User: The target is an oxidoreductase from Actinomycetes, possibly a single domain of it: DFAPGDRVEIRGPLGGWFVWDTTAPDPVVLIGGGSGIVPLAAMVRERHRTGAKALFRLLYSVRTPADRYYRTELGPAADPGVDVFVAYTRTAPDGSTRGPKRLGVADLNTHGLPPEFAPVCFVCGPTGFVETAADALLALGHDPARIRTERYGAGGRR

The starting design is a 64-residue minibinder: RPPFYTITFTLEEDDDNPNILVAEFEHGGEDWDVELDLETGILAVEVDDENLFYTFAFEIIKLR

This is the structural model for those sequences.
Amino acid sequence: DFAPGDRVEIRGPLGGWFVWDTTAPDPVVLIGGGSGIVPLAAMVRERHRTGAKALFRLLYSVRTPADRYYRTELGPAADPGVDVFVAYTRTAPDGSTRGPKRLGVADLNTHGLPPEFAPVCFVCGPTGFVETAADALLALGHDPARIRTERYGAGGRR
Amino acid sequence: RPPFYTITFTLEEDDDNPNILVAEFEHGGEDWDVELDLETGILAVEVDDENLFYTFAFEIIKLR
Repeated sequence: DFAPGDRVEIRGPLGGWFVWDTTAPDPVVLIGGGSGIVPLAAMVRERHRTGAKALFRLLYSVRTPADRYYRTELGPAADPGVDVFVAYTRTAPDGSTRGPKRLGVADLNTHGLPPEFAPVCFVCGPTGFVETAADALLALGHDPARIRTERYGAGGRR
Repeated sequence: RPPFYTITFTLEEDDDNPNILVAEFEHGGEDWDVELDLETGILAVEVDDENLFYTFAFEIIKLR
């Protein structure tokens, strides 16, 4: 119900927040579930805007292709430093070999970065998604001090 | 729980996408960017402070 010219008020933050140092050379792993993609997509956008060269690996978990946000922005871009993998949990696109399932350790192993690269890992989504992804990162050997988690999208209906 | 910030501003149409409303402003000495996608209802709020990039979850309310 919003339109151009509306005066609005924002109130928050409603929870925690992520902080990323745009000059840090550390690689970054981004793991987003549902609306938890929002702050992660913002980081990808900021990486592009600032010319930062840190490697980004984004894993985006979503129910169906119709539920994807940021298709153009997070599509197969001409930015070699950003890799995006989309994991579908309920309906996968035609021709997909992965099939629909929750994001798991195998996905992180294939599409993330190994712990020896010491990436900073940002994980955002519903509580269960965040817990599962963080546990998977730990199982793969990632340093817990480099894993940042935030619950996102919890203010609406589920 | 009361919010940490309460900020008012005017939404404008994005130059490239009419389904997106935007605002840019300075608050507390920092540059704020707000983006609202009218189709999804997704609100993005971002703040730049020199080398640090912050992303936040906010609620948004239309004023009369």

How does it sit?

Advisor: Every structure and change in binding here is computed, with nothing measured in the lab. The binder's first and sixth strands make backbone hydrogen bonds along the target's G5 to R11, and its fifth strand pairs with the target's F18 and W20. Binder F9, L11 and I60 cover a greasy patch around target F2, V8 and I10, while binder F53 lies among target W20, A42, M43 and E46.

User: True or false: with P3S+L21F+L38I+F58P, the binder is predicted to bind less well than its parent, the best design so far.

Advisor: False; it scores about the same, so the parent stays. The pose shifts, and binder S3 gains a backbone hydrogen bond with target L14. Binder I38 still meets target F2, but F21 no longer does, and binder P58 only grazes the target's I10 and R11. Gains and losses may cancel.

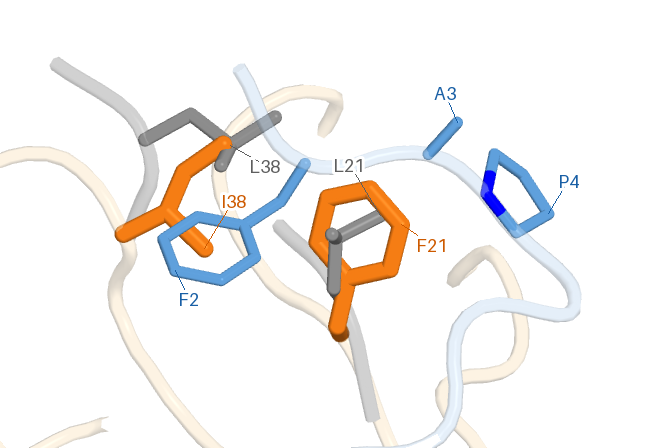
L21F and L38I beside target F2, A3 and P4, with the old binder laid onto the new pose, old side chains gray, new ones orange and target residues blue. These views use one predicted model apiece and draw its polar contacts as dashes; a bond that most other predictions lack is treated as absent in the text.

User: Determine whether predicted binding rises after A57Q.

Advisor: Yes, it rises sharply, and this variant becomes the parent. Binder position 57, on the fifth strand, keeps its backbone bond with target L14 but loses contact with target Y152. Elsewhere, binder N51 gains a hydrogen bond to target D21. Glutamine offers a longer, polar side chain, but these contacts hardly explain so large a gain.

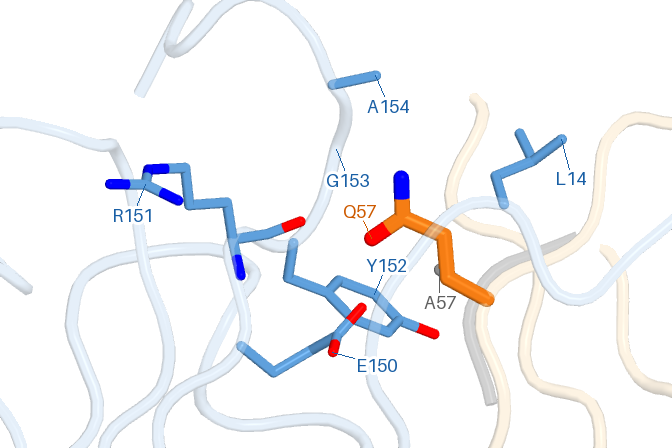
A57Q with target L14 and E150 to A154.

User: I'm curious whether T40M leaves the target bound more firmly in the model.

Advisor: No, far less firmly, and the edit is dropped. Binder T40 sits in a loop against target Y69. With methionine, the model cannot place the binder reliably, so any explanation is a guess; the longer side chain may not fit there.

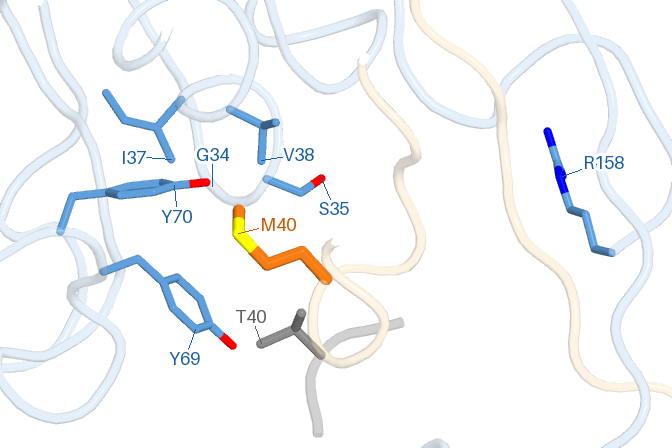
T40M with target S35, V38, Y69 and Y70.

User: True or false: F53H weakens predicted binding.

Advisor: True, by a wide margin, so the parent stays. Binder F53 bonds through its backbone to target W20 and rests its ring on target A42, M43 and E46. The variant has no trustworthy pose. Histidine is smaller and more polar, and probably suits this largely nonpolar pocket poorly.

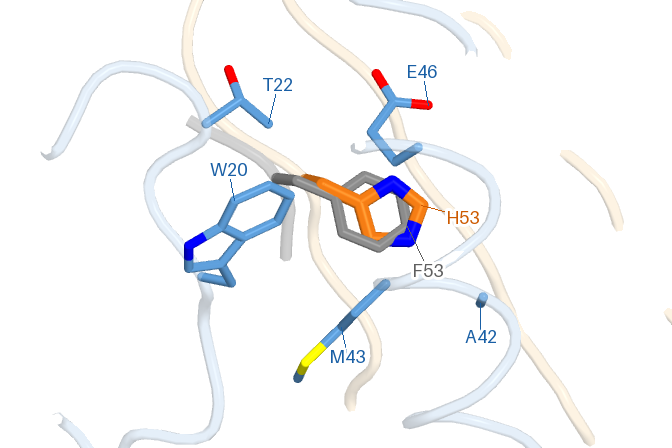
F53H with target W20, A42, M43 and E46.

User: Does modelled binding rise after F9L+F53Y+F58V+K62Q?

Advisor: No, it falls steeply, and the variant is discarded. In the parent, binder F9 covers target V8 and I10, binder F53 fills its pocket, binder F58 spans target I10 to P13, and binder K62 forms a salt bridge with target D6. The new placement is too uncertain to read, and no single edit can be blamed.

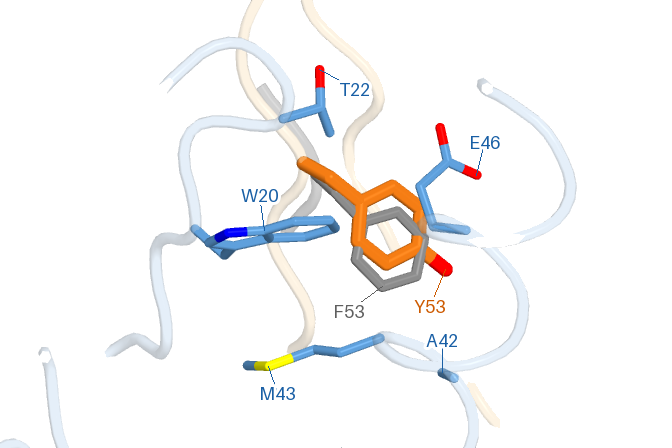
F53Y with target W20, A42, M43 and E46.

User: Would I7S+T8S+F56M+F58I be expected to hold the target more firmly?

Advisor: No, much less firmly, and again no dependable pose emerges, so the parent stays. Binder I7 and T8 lie on the strand paired with the target, while binder F56 rests on target P13 and W17, near binder F58. Serines favor strands less than the residues they replace, and two aromatic rings disappear, so either change could contribute.

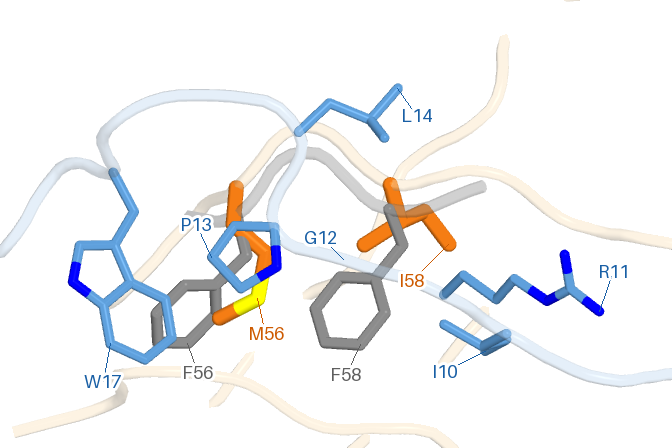
F58I and F56M with target I10 to L14 and W17.

User: True or false: with T10I, computed binding falls below the parent's.

Advisor: True, it binds less well in the prediction and is not kept. Binder I10, on the first strand, still touches target G5 and adds target R7, while binder N51 loses its hydrogen bond to target D21. A small polar side chain may suit this charged stretch better, though the contacts do not settle it.

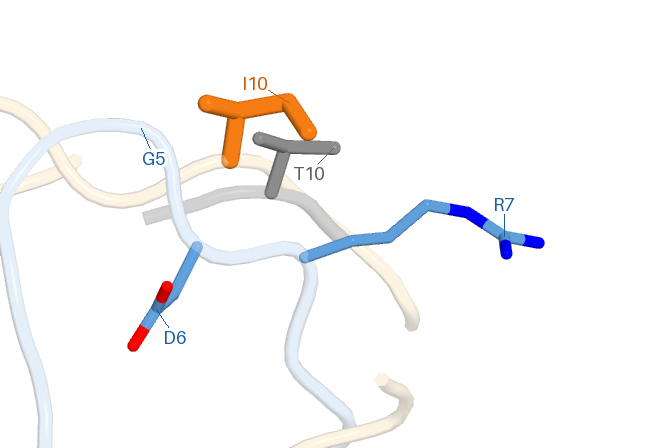
T10I with target G5, D6 and R7.

User: Determine whether predicted binding rises after E13D+F53R+Q57E+E59D.

Advisor: No, it drops drastically, leaving no credible pose, and the parent stays. Binder E13 normally touches target P4, and binder E59 forms a salt bridge with target R11; aspartates may fall short of both. The variant also puts charge into the binder's F53 pocket position and at 57, beside target L14. Any of these could be responsible.

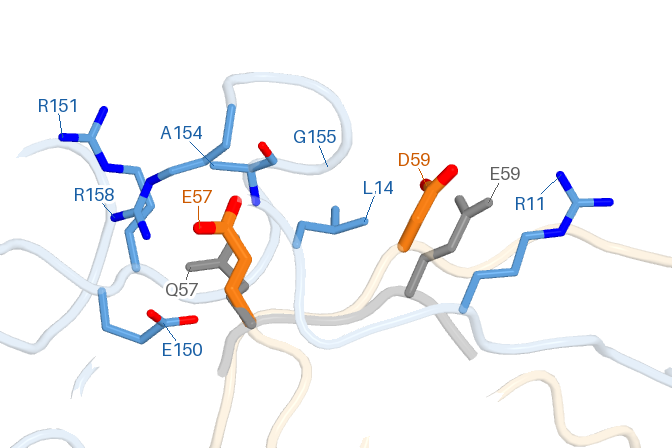
Q57E and E59D with target R11, L14, E150 and R151.

User: I'd like to know whether F58V alone gives a firmer predicted hold.

Advisor: Yes, firmer, and it becomes the parent. In this binder loop, valine keeps contact with target I10, R11 and G12 and gives up P13. Neighboring binder Q57 now leans on target L14 and hydrogen-bonds to the backbone of target G153. The smaller side chain may let this segment settle closer. Evidently F58V by itself does not account for the earlier failed combination.

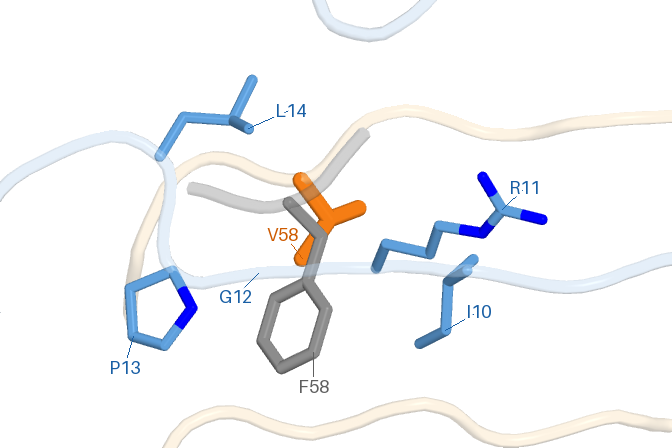
F58V with target I10 to L14.

User: True or false: A44W+T55V+I61T lowers predicted binding.

Advisor: False; it improves, and all three edits carry forward. On the binder's fourth strand, A44 only brushes the target, whereas W44 lies against target V38, P39 and C124. Binder V55 retains its backbone bond to target F18 and its contact with P39. Binder T61 keeps its backbone bond to target E9 but lets go of R11. Tryptophan filling a nonpolar space is a plausible cause, but no variant isolates it.

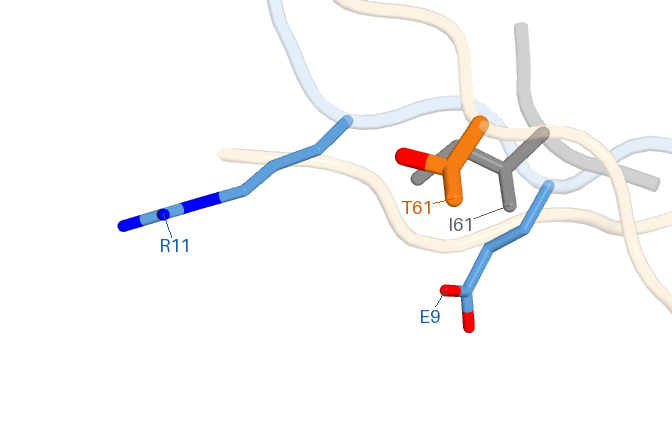
I61T with target E9 and R11.

User: Does computed binding rise after I7A+V34A+N51G+R64N?

Advisor: Yes, it rises, making this the parent. Binder A7 preserves the backbone bond and contact with target I10, which binder F4 and F25 now also reach. Binder G51 loses hydrogen bonds to target D21 and T23 but keeps its backbone bonds to T22. Binder position 34 has no steady target contact either way, and binder N64 only skims the target. Trimming position 7 may make room around target I10, though the credit belongs to the group.

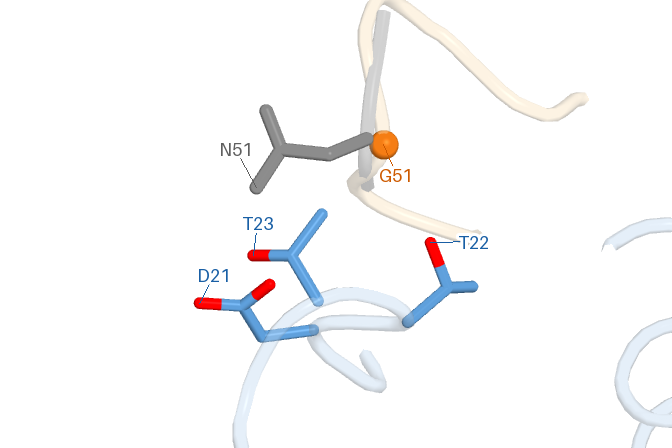
N51G with target D21, T22 and T23.

User: I wonder whether L52K tightens the modelled grip.

Advisor: No, it is about as firm, and the parent stays. Binder K52, on the fifth strand, touches target V19 and D21 as leucine does and adds a salt bridge with D21. Charge pairs near water often gain little, since both partners must shed some hydration, which may be the case here.

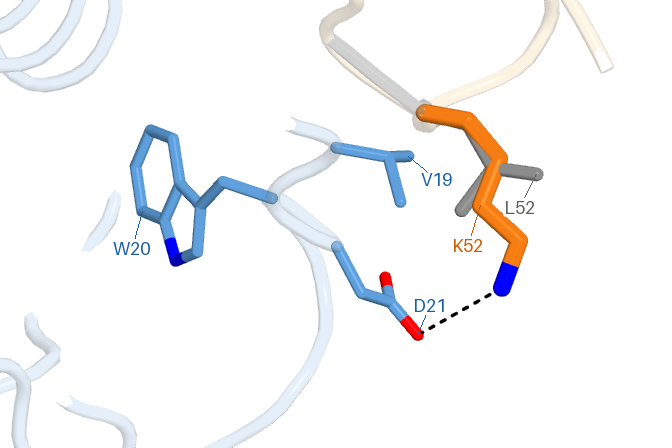
L52K with target V19, W20 and D21.

User: True or false: with P2L+Y5F+E39R, the binder is predicted to bind less well.

Advisor: False; it comes out about level and is not adopted. In the binder's loops, L2 meets target W17 as proline does, and F5 keeps the backbone bond with target G12 while reaching target I10. Binder R39 trades a hydrogen bond to target Y69 for contact with it and a salt bridge to target D67. Binder F4 loses target I10 and binder Q57 loses its side contact with target L14, perhaps offsetting the gains.

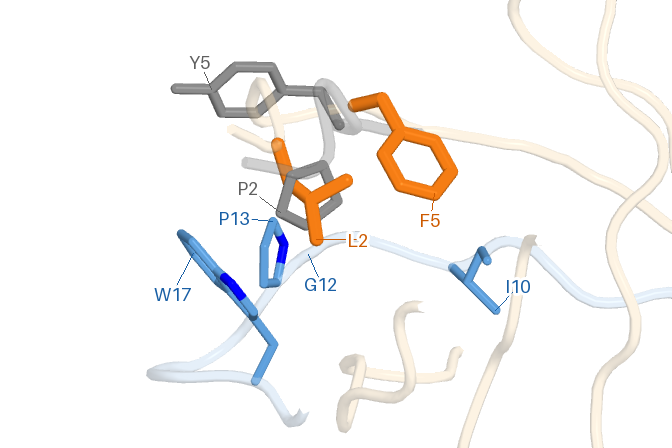
Y5F and P2L with target I10, G12, P13 and W17.

User: Determine whether predicted binding rises after L11I+L21F+F25H+D48N.

Advisor: No, it falls, so the parent stays. Binder I11 and F21 keep their predecessors' contacts around target F2, but binder H25 loses phenylalanine's contact with target I10. Binder N48 replaces a like-charge encounter with target E46 by a hydrogen bond, yet forfeits a salt bridge with target R49. Either loss could matter.

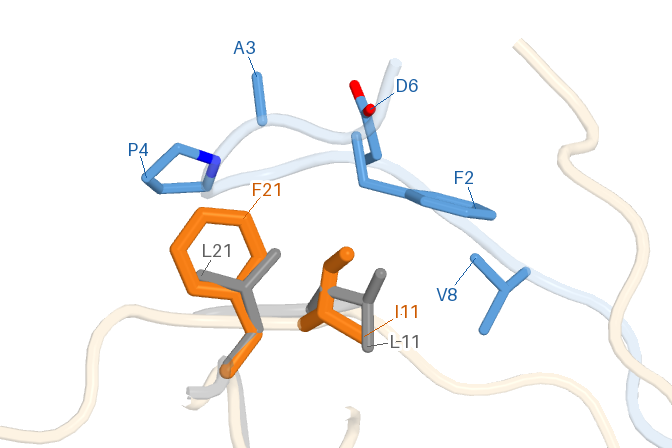
L11I and L21F with target F2, A3, P4, D6 and V8.

User: Is P2L by itself expected to bind the target more firmly?

Advisor: No, about as firmly, and it is not kept. Proline and leucine at this spot near the binder's N-terminus both rest against target W17, suggesting that either nonpolar side chain will do.

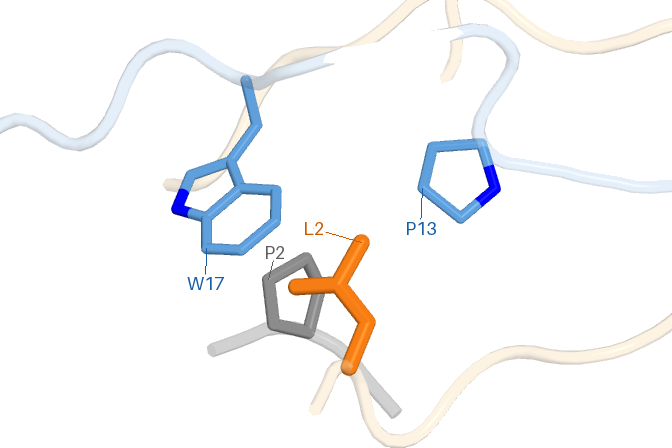
P2L with target P13 and W17.

User: True or false: F4L+D37R+F53Y binds less well than the parent in the model.

Advisor: True, and the parent stays. Binder L4 keeps target I10 but loses G12. Binder R37 gives up hydrogen bonds to target S35 and Y69 and makes one to Y70, while binder N17 loses its hold on that same residue. Binder Y53 retains phenylalanine's contacts, so tyrosine can fit the pocket, although its own effect remains unknown.

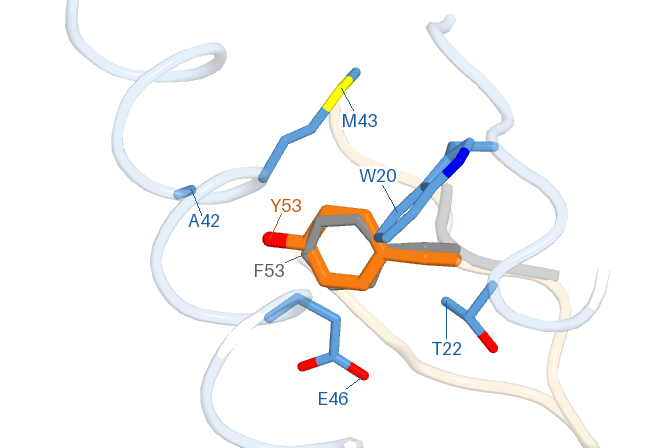
F53Y with target W20, A42, M43 and E46.

User: Which design is best overall, and what does this target want?

Advisor: The best combines I7A+V34A+A44W+N51G+T55V+A57Q+F58V+I61T+R64N, and is predicted to bind far better than the start: RPPFYTATFTLEEDDDNPNILVAEFEHGGEDWDAELDLETGILWVEVDDEGLFYVFQVEITKLN

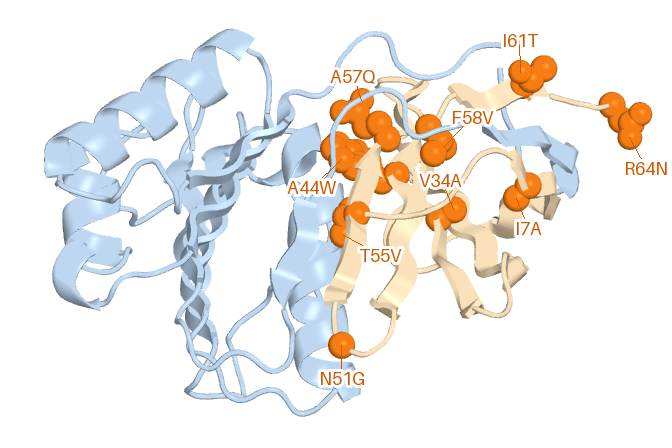
The whole final complex, with the target pale blue, the binder pale orange and side chains that differ from the start as orange spheres.

The predictions favor keeping the backbone pairing of the binder's first, fifth and sixth strands, with nonpolar binder residues such as F9, L11, F25 and I60 over the target's F2, V8 and I10 patch. The clearest single gains come from glutamine at binder 57 and a compact valine at 58, beside the target's G12 to L14 loop. Phenylalanine is the best-supported choice at binder 53. Tryptophan at binder 44, against target V38, P39 and C124, and alanine at 7 also appear suitable, though each improves only in company.

The predictions argue against histidine at binder 53, methionine at 40 and isoleucine at 10. Less certainly, they favor keeping binder D37 and D48 with their polar partners. An added salt bridge, as from binder 52, need not improve predicted binding.